# Nanobody variants against a TipAS antibiotic-recognition domain

Target, a TipAS antibiotic-recognition domain-containing protein from Actinomycetes (possibly a single domain of it): MDEVSLYLDLVERVLREDPQQREGQAHMNALQRQWPDLAKQIAGTDLDPFSLDHRLPVYLAWVERQLGSSGSPADR

Starting binder, a nanobody (VHH): QVQLVESGGGLVQAGGSLRLSCAASGFTINDFAAGWYRQAPGKQRELVAAIYVRGFTLYADFVKGRFTISRGNAKNTVYLQMNSLSVEDTAVYYCATFEVDDPRPSYLEYWGQGTQVTVSS

Folding the sequences together gives this model.
């Protein structure tokens, strides 16, 4: 299972733990829980979806690059 | 020049289907995350679906399994298959791609011109 899939599973768990939170909030809480250095890098930037769910599509493109989905040389 | 061109919109009866296409030129669309957005009159533009480089997808809640985003294998194209259409799906549909910098969180968006989808009851 790749790291993006593990991340998305964690987001679902975070939402189940507090179903009232916003989707973007759950994404940042999941990122903070498992990849705190990445959460620190993106918090407060234009990609931070914590309070703005409309940022999720571009946020996820960034997360995919960071979690090694684009970094494997064998994919080329 | 980077260009995205949407096609496949039109008028359809409620319950019908349409397939939207987004053809890219000037770059390889499969190297980027891509998505479909829509904007109805008087509403803000909203995400419909996105597909990422490794193939995972994101759908808006209102899609409810009715739409499927996919890539064309050899065609430099992203598709949106739209089934079980209702009047609430009437909007201009836009294709977009996301280019994000590594390692710093920044991005550029490229947008198509839009294609009108009109669903009659």
């Amino acid at each position: 299972m790749d790291e993006v899939s593990l991340y998305l599973d964690l987001v679902e768990r975070v939402l189940r733990e507090d179903p009232q939170q916003r989707e973007g909030q759950a994404h940042m809480n999941a990122l903070q829980r498992q990849w705190p250095d990445l959460a620190k890098q993106i918090a407060g930037t234009d990609l931070d979806p914590f309070s703005l769910d409309h940022r999720l599509p571009v946020y996820l493109a960034w997360v995919e690059r960071q979690l090694g989905s684009s970094g494997s040389p064998a994919d080329r | 020049q980077v260009q995205l061109v949407e096609s496949g919109g039109g008028l359809v009866q409620a319950g019908g289907s349409l397939r939207l296409s987004c053809a890219a030129s000037g770059f390889t669309i499969n190297d980027f995350a891509a998505g479909w957005y829509r904007q109805a009159p008087g509403k803000q533009r909203e995400l419909v679906a996105a597909i990422y480089v490794r193939g995972f997808t994101l759908y808006a809640d209102f899609v409810k399994g009715r739409f499927t985003i996919s890539r064309g294998n050899a065609k430099n194209t992203v598709y949106l298959q739209m089934n079980s259409l209702s009047v609430e799906d009437t909007a201009v549909y836009y294709c977009a791609t996301f280019e994000v910098d590594d390692p710093r969180p920044s991005y550029l968006e490229y947008w198509g011109q839009g294609t009108q989808v009109t669903v009659s009851s």

The site centred on the target's helical stretch from Pro57 to Gln66. The binder's CDR2 loop met one flank of it and reached target Asp2, Val4 and Leu8. CDR3 met the other flank and reached the target loop carrying Thr45 and Leu47. Residues are numbered sequentially along each chain, without an antibody numbering scheme.

All structures and binding changes described here were predicted by computation, not observed in experiments. Each trial was built on, and compared with, the best design up to that point, called the working design.

Trial 1. The replacement p.Tyr52Phe removed the hydroxyl from a CDR2 tyrosine that lay against target Pro57, Leu60 and Ala61 and hydrogen-bonded to the Pro57 backbone. This change tended to leave predicted binding alone, and it was not kept. Phe52 held all three packing contacts without the hydrogen bond, and binder Val100 lost its backbone bond to target Arg65. The ring probably mattered more than the hydroxyl.

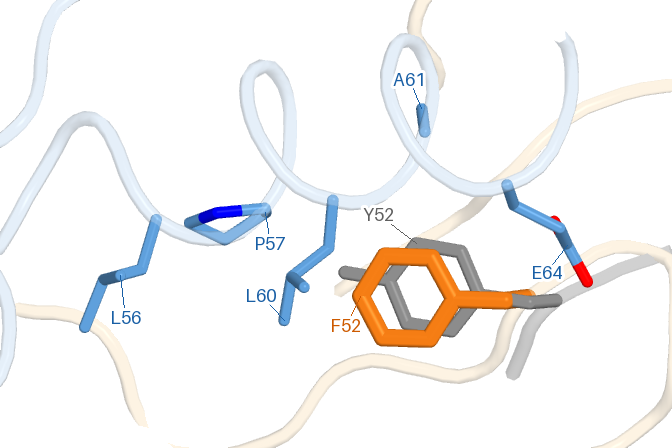
The site of p.Tyr52Phe, with the old side chain gray, the new one orange, and target Leu56, Pro57, Leu60, Ala61 and Glu64 blue. Throughout, dashed lines are the polar contacts of just the one model drawn; the text follows the consensus of the predictions, so the two can differ.

Trial 2. In CDR3, p.Tyr107Leu replaced a ring that rested on target Leu47 and Val58. The modelled interaction was essentially undisturbed by it, and Tyr107 stayed. Leu107 found no lasting partner, and binder Pro105 came away from target Ile42, Thr45 and Trp62, suggesting that these particular contacts contributed little.

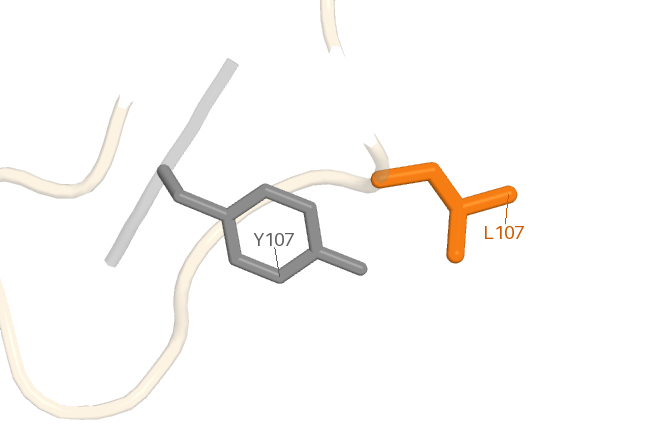
The p.Tyr107Leu replacement, with the old binder overlaid on the new pose and no target residue near enough to draw.

Trial 3. The replacement p.Phe56Leu took out a CDR2 ring seated against target Val4, Leu8 and Glu64. Once it was introduced, the prediction was looser binding, so Phe56 remained. The variant could not be placed reliably on the target. Leucine, though hydrophobic, may have lacked the reach and flat face needed to cover this patch.

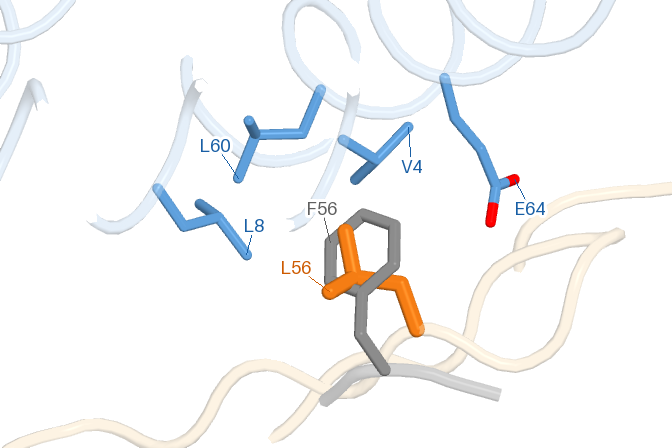
The p.Phe56Leu replacement beside target Val4, Leu8, Leu60 and Glu64.

Trial 4. Here p.Phe56Met changed the same ring, while p.Leu58Ile changed a nearby CDR2 residue touching target Pro57 and Leu60. Carrying both, the nanobody was predicted to be a weaker binder than the working design, and neither was kept. Its position on the target was uncertain. Methionine's flexibility or isoleucine's branching near the backbone could have spoiled the fit, but their effects were not separated.

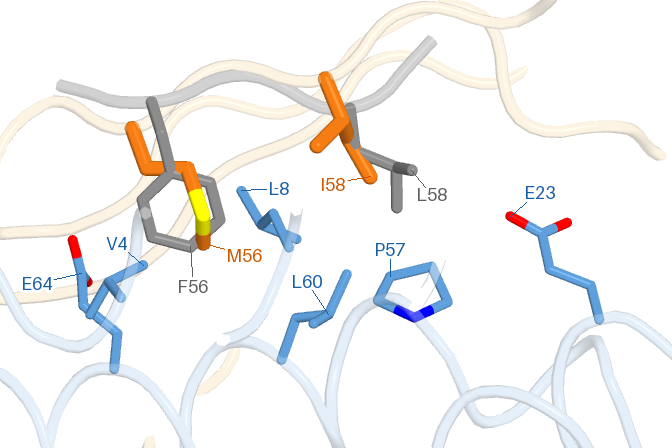
The p.Phe56Met and p.Leu58Ile pair with target Val4, Leu8, Glu23, Pro57, Leu60 and Glu64.

Trial 5. In CDR3, p.Asp102Pro replaced an aspartate hydrogen-bonded to target Gln66. What this did to computed binding was strengthen it, and the variant became the working design. Pro102 nestled against target Trp62, Arg65 and Gln66. Binder Arg104 gained a backbone hydrogen bond to target Trp62, while binder Pro105 lost contact with target Ile42 and Trp62. Proline plausibly supplied a compact nonpolar surface and restrained the loop in a useful shape.

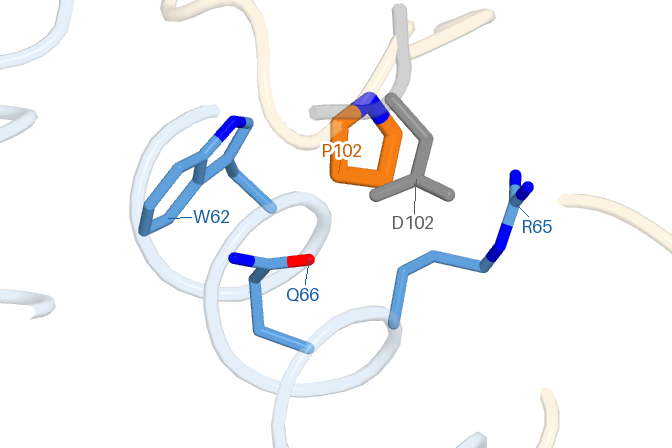
The p.Asp102Pro replacement beside target Trp62, Arg65 and Gln66.

Trial 6. The replacement p.Arg54Asn shortened a CDR2 residue that formed a salt bridge with target Asp2, touched target Glu64 and Gly68, and made a backbone hydrogen bond to Glu64. The model suggested that this hindered recognition of the target, so Arg54 stayed. Asn54 preserved both Glu64 interactions but lost the other two. A short, neutral amide apparently could not substitute for arginine's reach and charge.

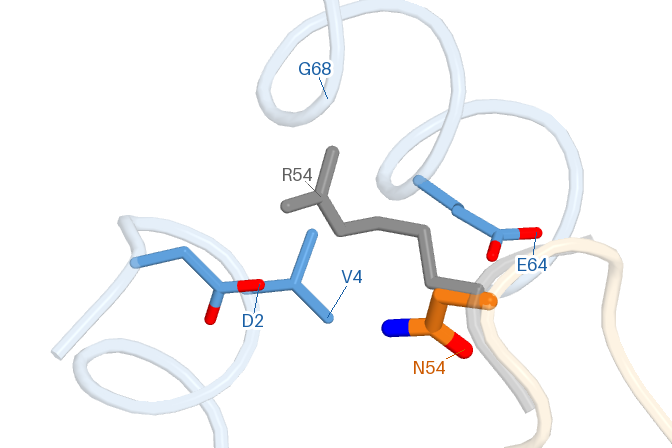
The p.Arg54Asn replacement with target Asp2, Val4, Glu64 and Gly68.

Trial 7. Two side chains grew with p.Ala33Leu and p.Phe56Trp. Ala33 in CDR1 had only grazed target Ala61, while Phe56 had covered target Val4, Leu8 and Glu64. The pair worsened predicted binding greatly and was dropped. No dependable bound arrangement emerged. Crowding at either position was possible, but neither replacement could be blamed individually.

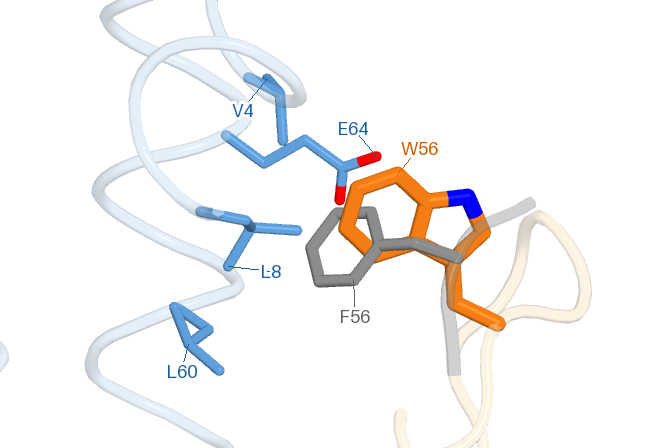
The p.Phe56Trp replacement beside target Val4, Leu8, Leu60 and Glu64.

Trial 8. In CDR3, p.Phe98Arg replaced a ring lying on target Pro57 and Val58, and p.Ser106Thr replaced a serine that just brushed target Leu47. Due to these replacements, the modelled interaction was severely undermined, and both were discarded. The complex was too uncertain to yield contacts. Putting a charge against a nonpolar patch was a likely cost, although the threonine could also have contributed.

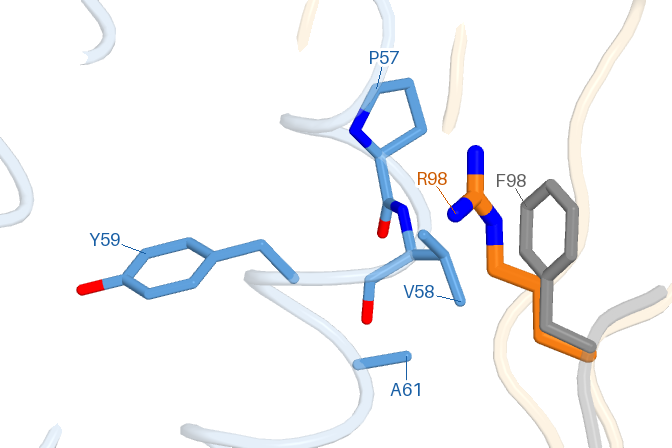
The p.Phe98Arg replacement, overlaid on the earlier design's pose, with target Pro57, Val58, Tyr59 and Ala61.

Trial 9. The replacement p.Val53Lys altered a CDR2 residue whose contact was a backbone hydrogen bond to target Glu64. When it was introduced, much looser binding was predicted, and Val53 stayed. Lys53 made the same bond, so the contacts did not explain the loss. An acidic neighbour on the target was evidently not enough to make lysine suitable.

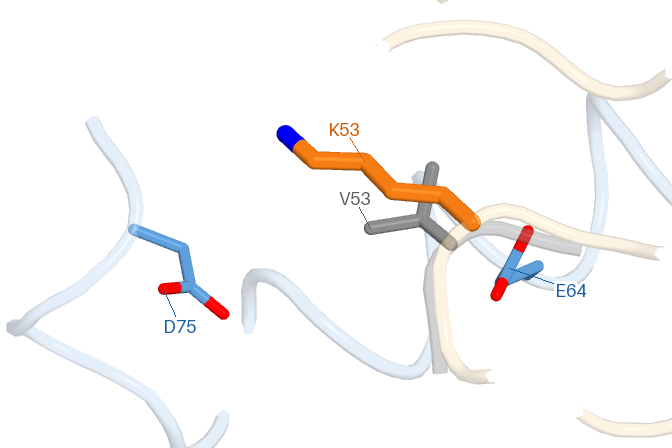
The p.Val53Lys replacement with target Glu64 and Asp75.

Trial 10. With p.Leu58Trp, a large ring replaced the CDR2 leucine then resting on target Pro57. Carrying it, the nanobody was expected to be a far weaker binder than the working design, and it was set aside. Trp58 made no persistent contact with the target. The indole probably could not fit where leucine had sat.

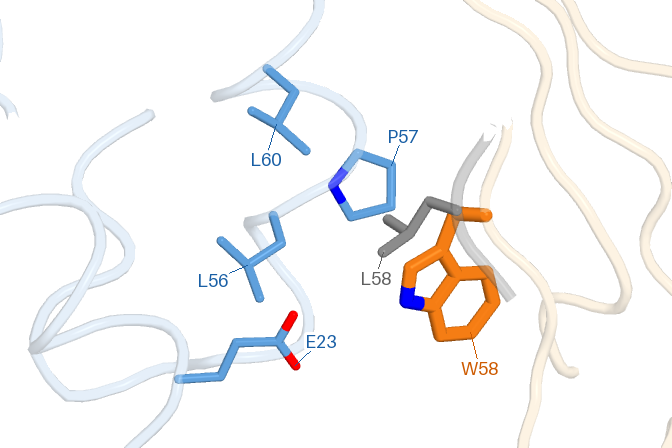
The p.Leu58Trp replacement with target Glu23, Leu56, Pro57 and Leu60.

Trial 11. In CDR3, p.Pro105Gln replaced a proline touching target Thr45. Its predicted effect on binding was to weaken it, so Pro105 remained. Gln105 touched target Leu47 instead. Binder Val100 lost its packing against target Arg65, and binder Arg104 lost its backbone bond to target Trp62. These losses along the loop suggested that proline had helped position its neighbours.

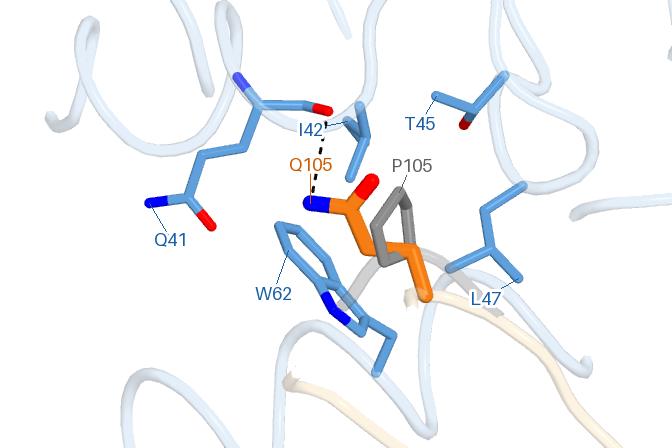
The p.Pro105Gln replacement with target Gln41, Ile42, Thr45, Leu47 and Trp62.

Trial 12. The replacement p.Phe98Ile put a branched aliphatic side chain where the ring had met target Pro57 and Val58. The model suggested that this enhanced recognition, and it joined the working design. Ile98 kept both contacts and added target Ala61. Binder Tyr52, Phe56 and Leu58 also gained contacts with target Glu64, Leu60 and Leu56, respectively. The smaller hydrophobic residue may have let both loops settle more closely.

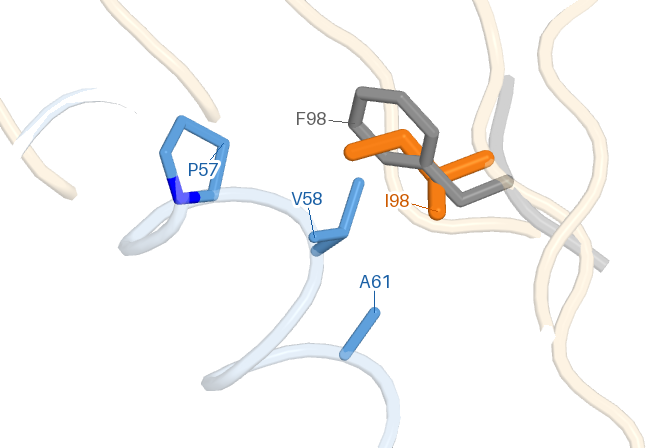
The p.Phe98Ile replacement beside target Pro57, Val58 and Ala61.

Trial 13. Together, p.Glu99Val and p.Glu109Ile removed two negative charges from CDR3. Glu99 had no stable partner on the target, and Glu109 only skimmed target Val58. The pair improved predicted binding, and both were carried forward. Ile109 packed against Val58, Val99 still had no regular contact, and binder Tyr52 lost target Glu64. Better nonpolar coverage or less repulsion from the net-negative target could explain the gain, which could not be credited to either replacement alone.

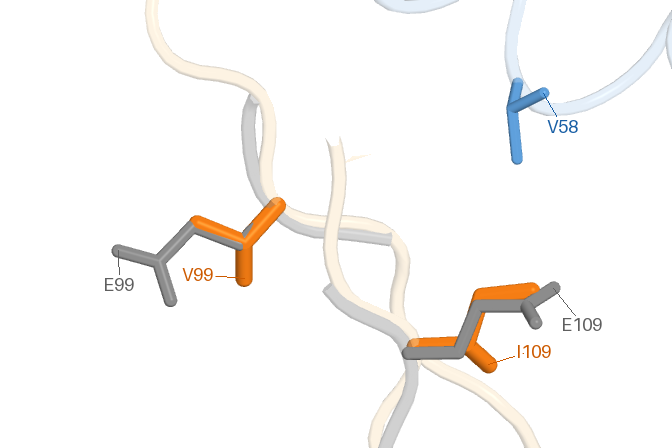
The p.Glu109Ile and p.Glu99Val pair with target Val58.

Trial 14. This trial combined p.Tyr52Ile with p.Pro105Met. Tyr52 had contacted target Pro57, Leu60 and Ala61, including its hydrogen bond, and Pro105 had touched target Thr45. Due to the pair, the computed interaction was undermined, and neither was kept. Ile52 met only target Leu60 and Glu64, while Met105 reached target Ile42, Thr45 and Trp62. Binder Ala50 and Val53 gained contacts, but binder Phe56 lost target Val4 and Glu64. A shifted CDR2 or a more flexible CDR3 may have outweighed the new packing.

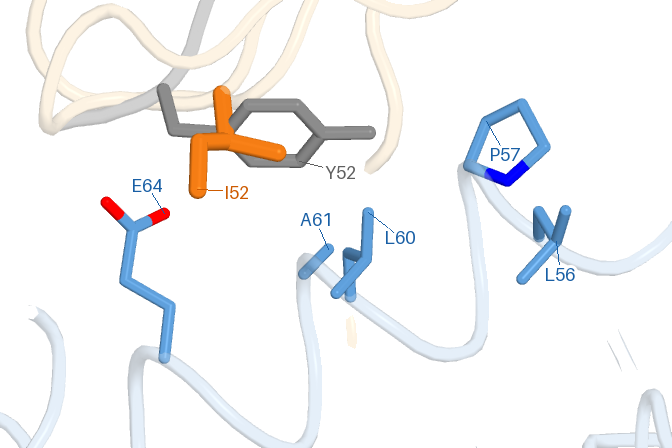
The p.Tyr52Ile replacement with target Leu56, Pro57, Leu60, Ala61 and Glu64.

Trial 15. In CDR1, p.Ala33Ile enlarged the alanine that lightly touched target Ala61. Introducing it gave looser predicted binding, so Ala33 stayed. Ile33 packed against Ala61, but binder Tyr52 exchanged its packing on target Pro57 for Glu64, and binder Phe56 lost target Leu60. The extra bulk seemed to disturb the neighbouring rings, consistent with the leucine variant in trial 7.

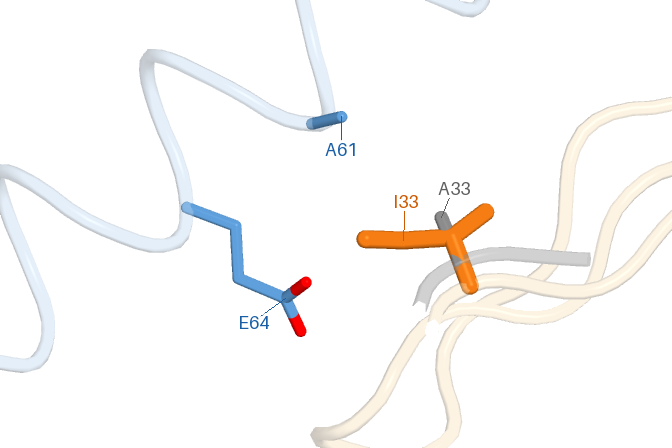
The p.Ala33Ile replacement beside target Ala61 and Glu64.

Trial 16. The replacement p.Phe56Arg put a charged side chain where the ring now spanned target Val4, Leu8, Leu60 and Glu64. Carrying it, the nanobody was modelled as a much weaker binder than the working design, and it was rejected. Arg56 hydrogen-bonded to target Ser5 and lay against Ser5 and Leu8. Binder Arg54 lost target Val4, and binder Ile98 lost target Ala61. The new polar bond probably could not repay the lost hydrophobic coverage.

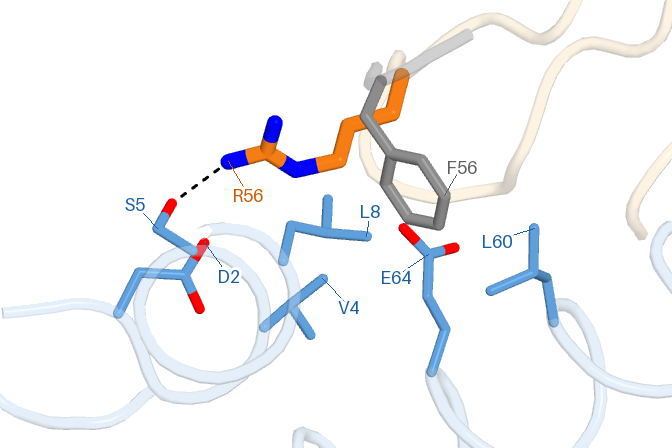
The p.Phe56Arg replacement with target Asp2, Val4, Ser5, Leu8, Leu60 and Glu64.

Trial 17. In CDR3, p.Ile98Val trimmed the residue on target Pro57, Val58 and Ala61, and p.Pro105Tyr replaced the proline on target Thr45. The model suggested that the pair hindered recognition, and the working design stood. Val98 retained only Val58. Tyr105 hydrogen-bonded to target Gln41 and leaned on Gln41, Thr45 and Trp62. Binder Tyr52 and Val53 gained packing on target Glu64, but binder Pro102 lost target Gln66 and binder Arg104 lost its bond to Trp62. Either reduced packing at position 98 or an altered loop shape could have been responsible.

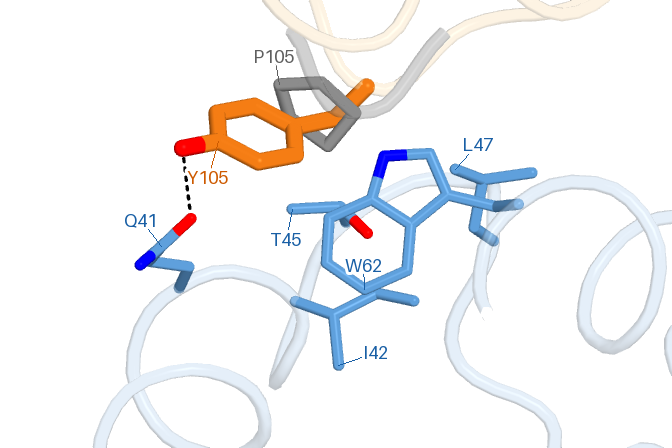
The p.Pro105Tyr replacement with target Gln41, Ile42, Thr45, Leu47 and Trp62.

The best design overall came from trial 13: QVQLVESGGGLVQAGGSLRLSCAASGFTINDFAAGWYRQAPGKQRELVAAIYVRGFTLYADFVKGRFTISRGNAKNTVYLQMNSLSVEDTAVYYCATIVVDPPRPSYLIYWGQGTQVTVSS

It carried p.Phe98Ile, p.Glu99Val, p.Asp102Pro and p.Glu109Ile. Its predicted binding was far better than that of the starting nanobody, and its interface was modelled with confidence.

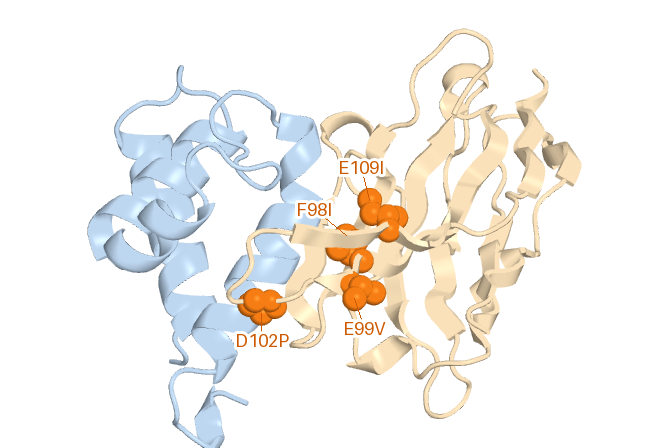
The whole final complex, with the target pale blue, the binder pale orange, and side chains that differ from the start as orange spheres.

For this target, the predictions favoured closely fitted nonpolar contact along the helix from Pro57 to Gln66, extending to Val4 and Leu8. In the binder's CDR2, they favoured an aromatic ring at 52, valine over lysine at 53, arginine at 54 facing target Asp2, phenylalanine at 56 and leucine at 58. In CDR3, they favoured isoleucine at 98 against target Pro57, Val58 and Ala61, proline at 102 against target Trp62, and proline retained at 105. Valine at 99 and isoleucine at 109 were preferred to glutamates as a pair. Binder Val100 also sat on the helix but was never varied, while the Tyr52 hydroxyl and the Tyr107 ring each appeared dispensable.

The predictions disfavoured extra bulk at binder positions 33 and 58, arginine on the nonpolar patch at 56 and probably at 98, and every variant that gave up Phe56 or Pro105. New contacts alone were a poor guide, since several variants gained them while disturbing established ones and were predicted to bind less well.